The surface covered by the binder, on a phosphoglycerate mutase family protein from the Azotobacter group, was made mostly of loops and helices, with exposed nonpolar side chains lying among charged ones. The binder was a helical minibinder of 63 residues. All structures and binding effects described here were computed, and none was measured.

Target sequence: MKKLFLIRHAKSPKEGAAFSDRDRPLAERGRRDLEKMGRRLAKRSIKPDLILSSPALRTLATAEGIARLLDYSLKDIETDDRLYACQADELLDIIRTQDDKLKSVLLVGHNPQLAELARRLSGKIGRLPTCSVVEFKFDAESWSSVGEFKPAKVKLDRPK

Starting binder: SFITYLQIFLRLLEKAKKAPPKDREELKEYMRWLLEMMKIFSDDSPRRARINQIAQELFKGLQ

Folding the sequences together gives this model.
């Protein structure tokens, strides 16, 4: 059994402020949504074996906020540069190459590739608003088989 | 990673030097957070500890 959590970063101000795209921070509403969604994950006793993030400030800040609320060591958050601008195919490849000792992976990334991957894996999810959490359970022994068959469970949660 | 946080810190430092006071204070809040993240990702590396010291001094020199 493999568990995958796909998280779109929390709300960020539009580019055109003092920040380039890569360095855009979280908006205040984004920080509030992040606390809400992180507390929901904590209430469900979610304990990822790996938190993986794009290197953008907004994804790192989202990953850190979740990690704190899940009592996940901040030192153990990993980044992958490809997550910043990859397409859905490469995003899937990153997931499929994860260490099979990992049972649960939480990935913080960007649209449109994150929403596209969620749609491909679920067959139904069309939109991922900021701070959305999609949970997949795969009846798989290896990450390399993710995307070859339907997940055993799909759950979408949003901040509302 | 340490390098990712350092790169963001340096870019924000350059922007803060040129920013109006209101924007500068917001940038400094994020730079303070970046300094804490860089400290966390320093591990036992003397080189990273030295870079952290330099980054702290640059931050303190910002008005």
């Amino acid at each position: 059994m493999k568990k995958l959590f796909l998280i779109r970063h929390a709300k960020s101000p539009k580019e055109g402020a003092a920040f380039s795209d890569r360095d855009r921070p979280l908006a205040e509403r984004g920080r509030r949504d992040l606390e809400k969604m992180g507390r929901r994950l904590a209430k469900r006793s979610i304990k990822p074996d790996l938190i993986l993030s794009s290197p953008a400030l907004r994804t790192l800040a989202t990953a850190e906020g979740i990690a704190r609320l899940l009592d996940y060591s901040l030192k153990d958050i990993e980044t992958d540069d490809r997550l910043y601008a990859c397409q859905a195919d490469e995003l899937l490849d990153i997931i499929r190459t994860q260490d099979d000792k990992l049972k649960s992976v939480l990935l913080v990334g960007h649209n449109p590739q994150l929403a596209e991957l969620a749609r491909r894996l679920s067959g139904k999810i069309g939109r991922l608003p900021t701070c959305s959490v999609v949970e997949f359970k795969f009846d798989a022994e290896s990450w390399s088989s993710v995307g070859e068959f339907k997940p055993a469970k799909v759950k979408l949660d949003r901040p509302k | 990673s340490f390098i990712t946080y350092l790169q963001i810190f340096l870019r924000l430092l350059e922007k803060a030097k040129k920013a109006p006071p209101k924007d500068r204070e917001e940038l400094k809040e994020y730079m303070r957070w970046l300094l804490e993240m860089m400290k966390i990702f320093s591990d036992d590396s003397p080189r990273r500890a030295r870079i952290n010291q330099i980054a702290q001094e640059l931050f303190k020199g910002l008005q």

On the binder's first helix, Thr4, Tyr5 and Ile8 rested on the target's Pro55, Leu60 and Leu57, respectively. Binder Arg11 formed a salt bridge with target Asp23, close to target Arg22, while binder Leu12 and Lys15 reached the loop bearing target Phe19. On the second helix, Tyr30 lay against target Pro25, Trp33 covered the target helix from Leu57 to Glu64, and Ile40 and Phe41 met target Leu74 and Lys75. Each trial was made on the running best, and its substitutions were carried forward only if predicted binding improved.

Following T4H and K18V in the first trial, predicted binding to the target was essentially unaltered. His4 only grazed target Pro55, on which the threonine had rested, and position 18 had no lasting contact as lysine or valine. The binder shifted, and its Tyr5 left target Leu60 for Leu57 and a hydrogen bond to Glu64, so gains may have offset losses.

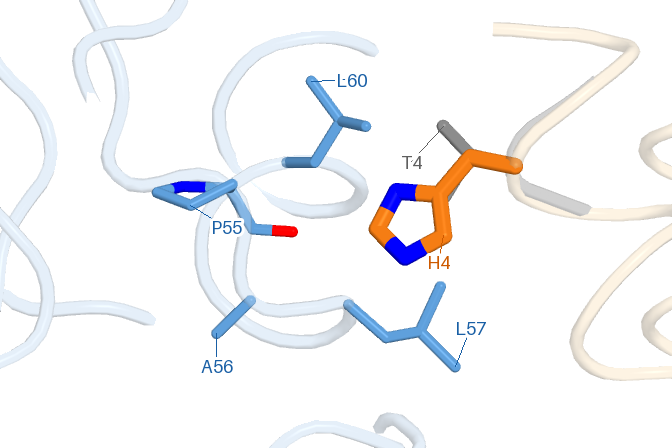
T4H near target Pro55, Leu57 and Leu60, with the old binder laid onto the new pose, the old side chain gray, the new one orange and target residues blue. Each close-up shows one of several predicted models, with close polar atoms joined by dashes; the text counts only contacts that most of the models share.

With L12Y and I40T, the target was predicted to be bound about as well as by the running best. Tyr12 kept the leucine's contact with target Phe19 and hydrogen-bonded to the backbone of target Asp23. The smaller, more polar Thr40 largely lost hold of target Leu74 and Lys75.

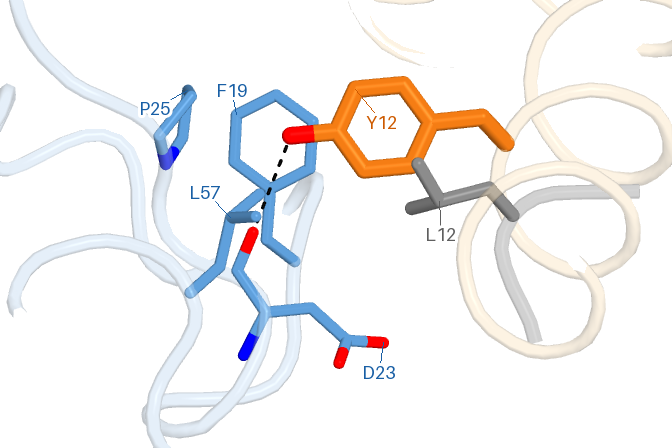
L12Y beside target Phe19, Asp23, Pro25 and Leu57.

The modelled interaction between the target and the S1G variant was practically unaffected. At the binder's amino terminus, serine had only brushed target Thr79, and glycine merely skirted target Glu64, so there was probably little to gain or lose.

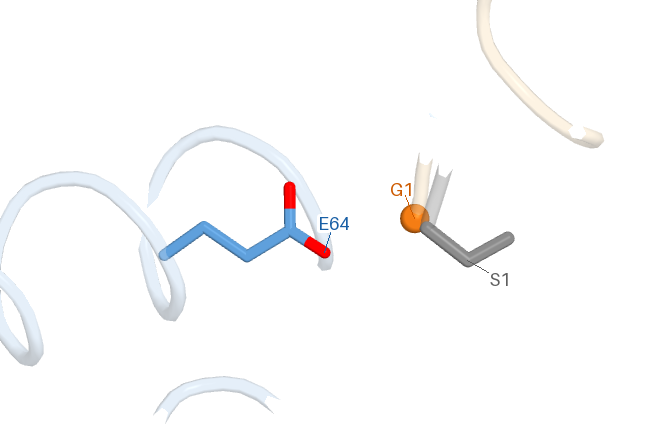
S1G and target Glu64, with the old binder laid onto the new pose.

Predicted binding with L12M and I40E held. Met12 stayed on target Phe19 but lost the leucine's contact with target Asp23. In a shifted pose, Glu40 exchanged target Leu74 and Lys75 for a salt bridge with Arg68, a reasonable charge pairing that brought no net benefit in this combination.

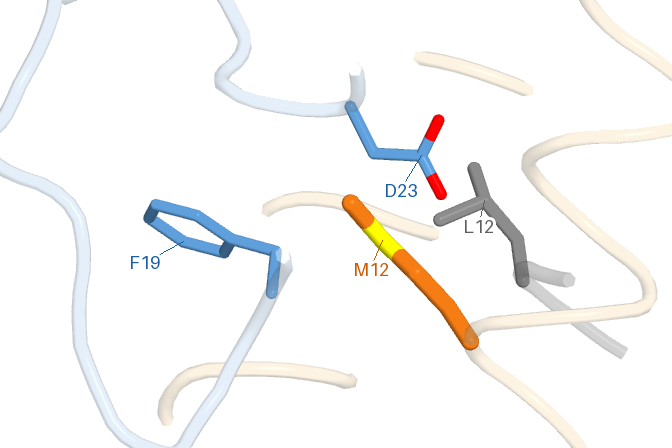
L12M beside target Phe19 and Asp23.

Swapping in Y5H and I40L was expected to leave an equally good binder. His5 lay on target Leu60, as tyrosine had, and added a hydrogen bond to target Glu64, from which binder Met37 withdrew. Leu40 kept target Leu74 but not Lys75. The starting design remained the running best.

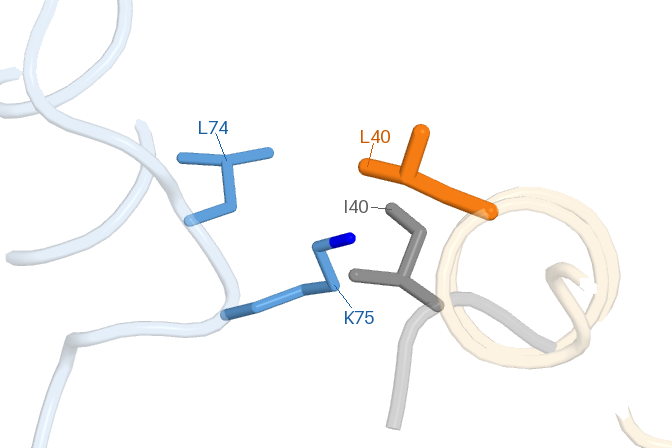
I40L beside target Leu74 and Lys75.

Following D23N and Y30N, both on the binder's second helix, predicted binding was enhanced. The binder's Asp23 had made no stable contact, whereas the neutral Asn23 settled against target Ala18. Asn30 stayed on target Pro25 but gave up the tyrosine's hydrogen bonds to target Arg31 and the backbone of target Leu26. Removing either a charge or a bulky ring might have helped the helix seat, but the effects were not separated. Both substitutions were carried forward.

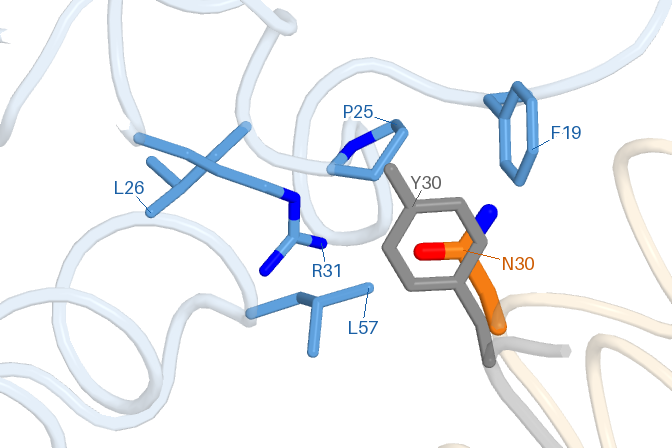
Y30N among target Phe19, Pro25, Leu26, Arg31 and Leu57.

After T4V and M37Y, the target was predicted to be bound worse than by the running best. Val4 still rested on target Pro55. Tyr37 kept the methionine's contacts with target Glu64 and Leu74 and hydrogen-bonded to the latter's backbone, but binder Phe41 lost its contact with that leucine. The new ring may have crowded its neighbour, although the valine could not be ruled out.

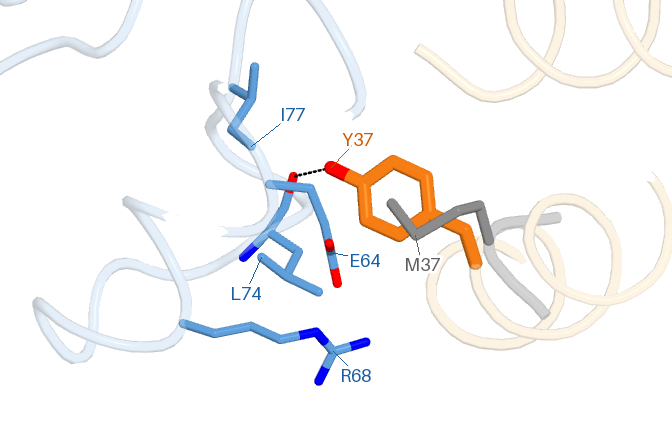
M37Y near target Glu64, Arg68, Leu74 and Ile77.

The computed interaction between the target and the I40F variant suffered badly. Ile40 had leaned on target Leu74, and with phenylalanine the binder could no longer be placed reliably. A rigid ring may have fitted this end of the site poorly, but there were no dependable contacts to confirm it.

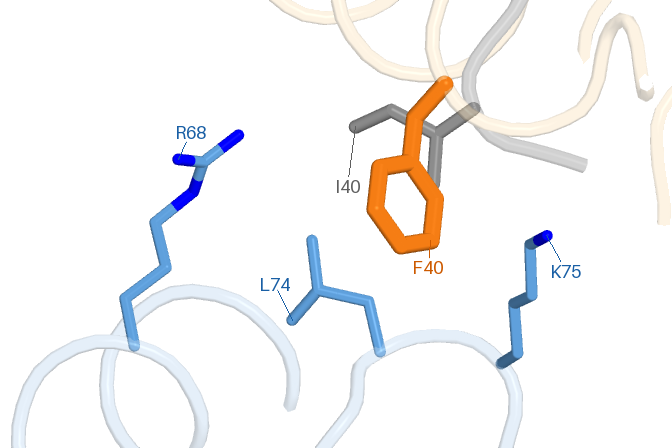
I40F with target Arg68, Leu74 and Lys75.

Predicted binding with R11M worsened sharply. Arg11 had paired with target Asp23 despite the like charge of target Arg22 nearby. Methionine offered length without charge, and the binder's position on the target became uncertain. Loss of the salt bridge was a plausible cause.

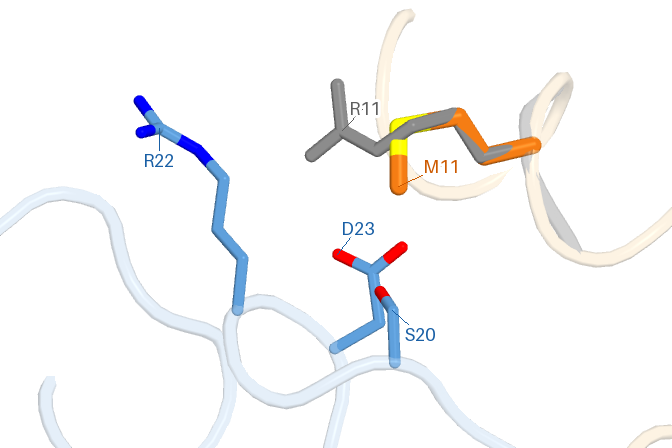
R11M near target Ser20, Arg22 and Asp23, with the variant laid onto the earlier design's pose.

Swapping in I8H produced what was predicted to be a stronger binder. Ile8 had touched target Leu57. His8 kept that contact, reached target Arg22 and Ala56, and hydrogen-bonded to target Asp23 and the backbone of Pro55. Its ring offered both a flat face and polar nitrogens, which probably suited this partly polar spot better than a hydrocarbon. On the second helix, Trp33 gained a hydrogen bond to target Glu64, and Leu34 met target Leu57. I8H joined the running best.

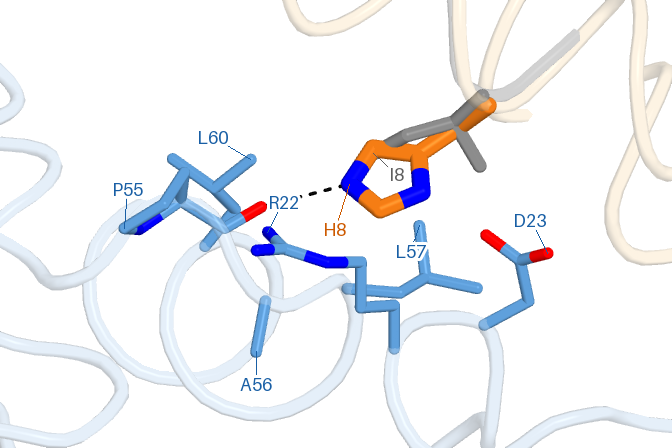
I8H among target Arg22, Asp23, Pro55, Ala56 and Leu57.

Following K15R and F41Y, predicted binding was greatly reduced. Arg15 kept the lysine's hydrogen bond to the backbone of target Ala17, added one to that of Ala18, and spread along the target loop to Ser20. Tyr41 traded packing against target Leu74 for hydrogen bonds to the backbone of Leu74 and Ile77. These seemingly favorable contacts did not explain the drop.

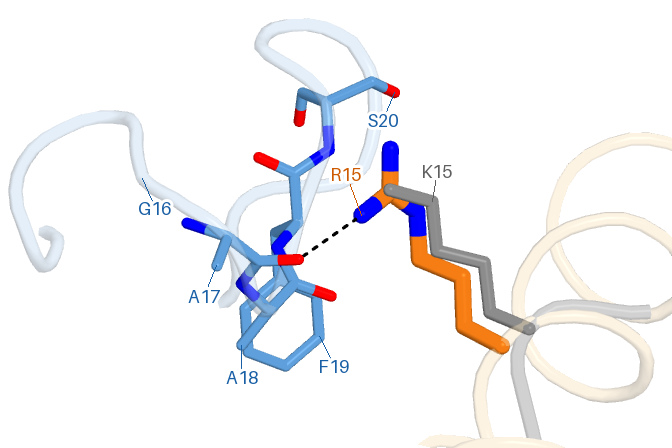
K15R beside the target loop from Gly16 to Ser20.

With R11A and E26Y, the target was expected to be bound less well than by the running best. Ala11 still touched target Asp23 but could not form the salt bridge. Binder Glu26 had lain on target Phe19, whereas Tyr26 turned to target Pro25 and hydrogen-bonded to the backbone of target Leu26. The missing charge pair was a likely contributor, given R11M, but either substitution could have been costly.

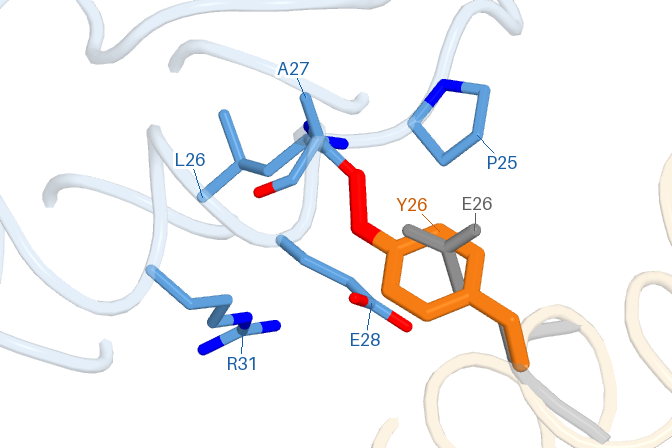
E26Y near target Pro25, Leu26 and Arg31, with the old binder laid onto the new pose.

The modelled interaction with the L27F variant suffered. Binder Leu27 had nestled against target Phe19, while the phenylalanine found no steady partner. Binder Lys15 picked up target Phe19 and binder Asn30 hydrogen-bonded to target Arg31, but these apparently did not replace the leucine's fit.

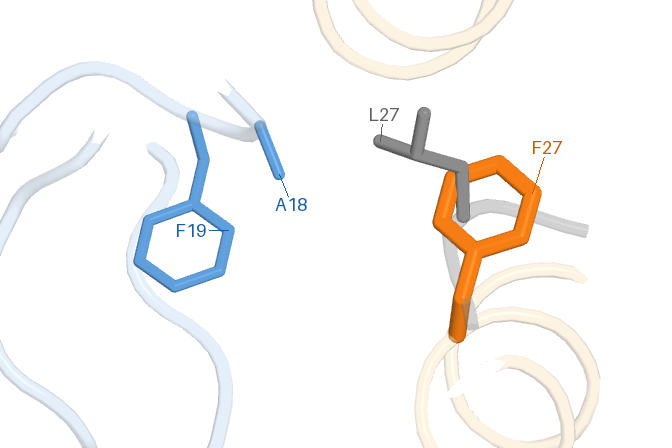
L27F beside target Ala18 and Phe19.

Computed binding with R11K worsened greatly. Lysine kept the positive charge and still touched target Asp23, yet the salt bridge was gone, as was binder Leu12's contact with the same aspartate. Together with the methionine and alanine variants, this suggested that the pairing depended on arginine's reach and broad guanidinium group as well as its charge.

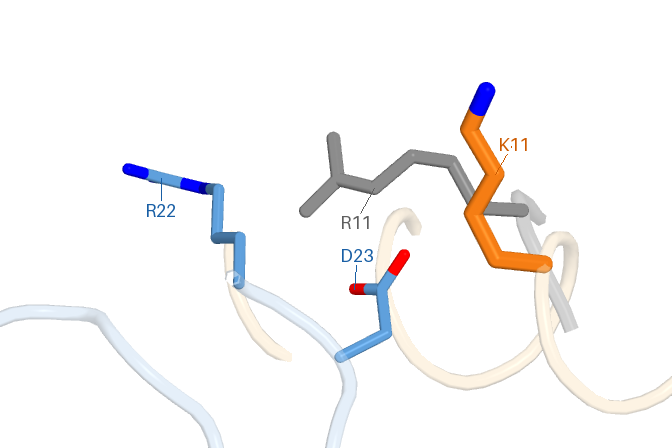
R11K beside target Arg22 and Asp23.

Swapping in N30V strengthened the binder's predicted hold on the target. In the running best, Asn30 had only skimmed target Phe19 and Pro25. Valine sat against both and also reached target Leu57. A compact, branched hydrocarbon probably matched this nonpolar cluster better than an amide, which is costly to strip of water. The substitution was kept.

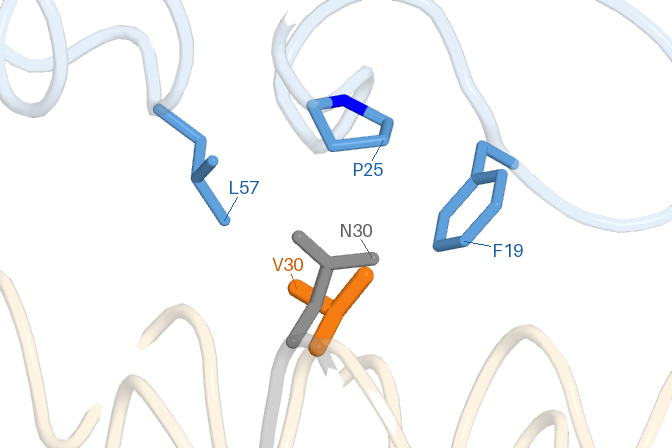
N30V among target Phe19, Pro25 and Leu57.

Following W33Y, predicted binding was about the same. Tyr33 preserved the hydrogen bond to target Glu64 but lost the tryptophan's packing against target Leu57, Ala61 and Glu64. The first helix may have compensated, since its Thr4 gained target Leu60 and its Tyr5 engaged target Glu64. Trp33 stayed in the running best.

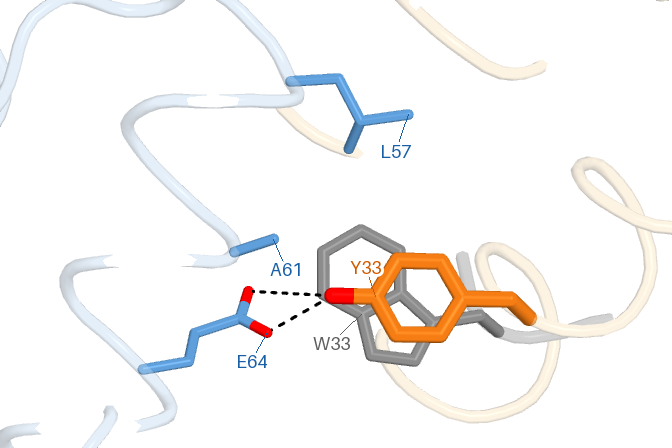
W33Y beside target Leu57, Ala61 and Glu64.

After V30H, the target was predicted to be bound worse than by the running best. His30 retained target Pro25 but lost Phe19 and Leu57. The ring that had helped at position 8 was presumably too polar or the wrong shape for these nonpolar surroundings.

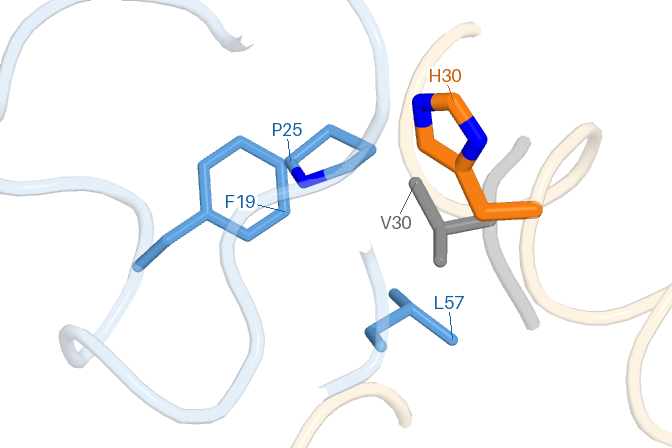
V30H among target Phe19, Pro25 and Leu57.

The computed interaction between the target and the F41Y variant was largely unaffected. Tyr41 kept the phenylalanine's contacts with target Leu74 and Lys75 and added hydrogen bonds to the target backbone at Leu74 and Ile77, while binder Trp33 lost its hydrogen bond to target Glu64. The substitution was not kept. Its neutrality pointed to K15R in the earlier paired loss, although that trial had preceded N30V and K15R was never tried alone.

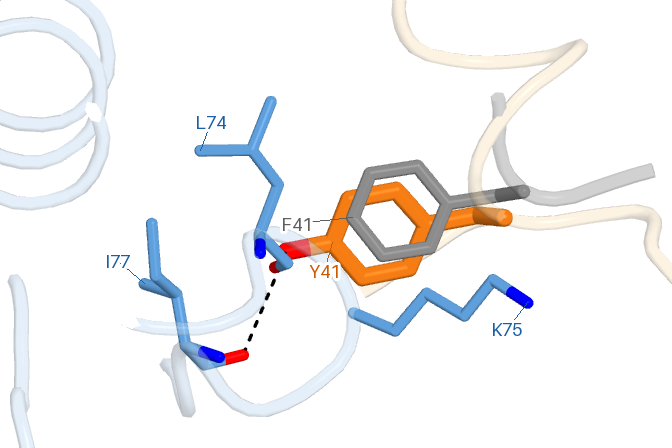
F41Y beside target Leu74, Lys75 and Ile77.

Predicted binding with I40F and F41Y together worsened. Both rings lay on target Leu74 and Lys75, as their predecessors had, but further along the helix Trp33 lost target Glu64 and Leu34 lost target Leu57. Since F41Y alone had been neutral, Phe40 was the likely cause, perhaps because its bulk unsettled the second helix.

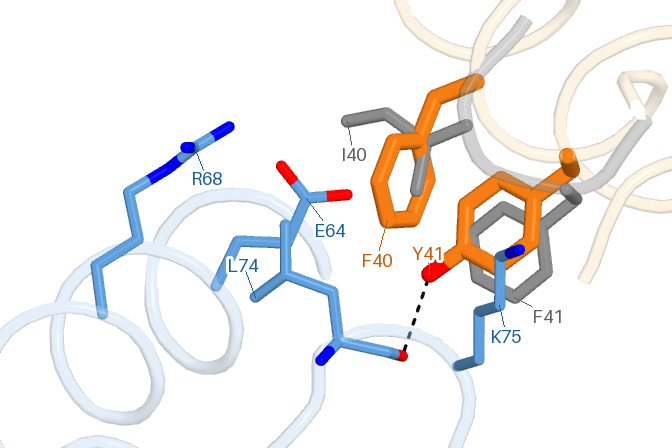
I40F and F41Y near target Glu64, Arg68, Leu74 and Lys75.

The best design overall carried I8H, D23N and Y30V, the last reached by way of asparagine. It was predicted to bind far better than the starting design, and its interface was modelled with confidence.

Final binder: SFITYLQHFLRLLEKAKKAPPKNREELKEVMRWLLEMMKIFSDDSPRRARINQIAQELFKGLQ

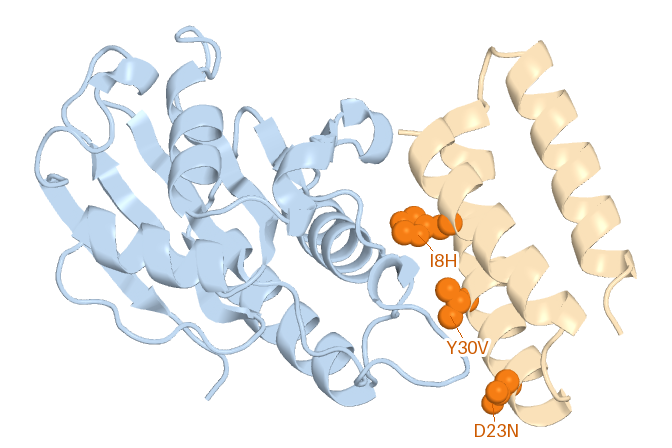
The whole final complex, with the target pale blue, the binder pale orange and the side chains that differ from the start as orange spheres.

On the binder's first helix, the predictions favored specific polar partners for target Asp23: histidine at position 8, which combined hydrogen bonding with packing, and arginine at position 11 for the salt bridge. On the second helix they favored aliphatic side chains around target Phe19, with leucine at 27 and a compact valine at 30 that also reached target Pro25 and Leu57. Asparagine at binder position 23 accompanied a gain but was never tested alone. Position 33 accepted tryptophan or tyrosine, each able to hydrogen-bond to target Glu64. Near target Leu74 and Lys75, position 41 accepted phenylalanine or tyrosine, and position 40 tolerated several nonaromatic side chains in paired substitutions.

The predictions disfavored replacing the binder's Arg11, even with lysine, and placing phenylalanine at 27 or 40 or histidine at 30. Less directly, they also argued against arginine at 15. Extra hydrogen bonds to the target backbone were no guarantee of improvement, and the clearest predicted gains came from modestly sized side chains that matched the polarity of their surroundings.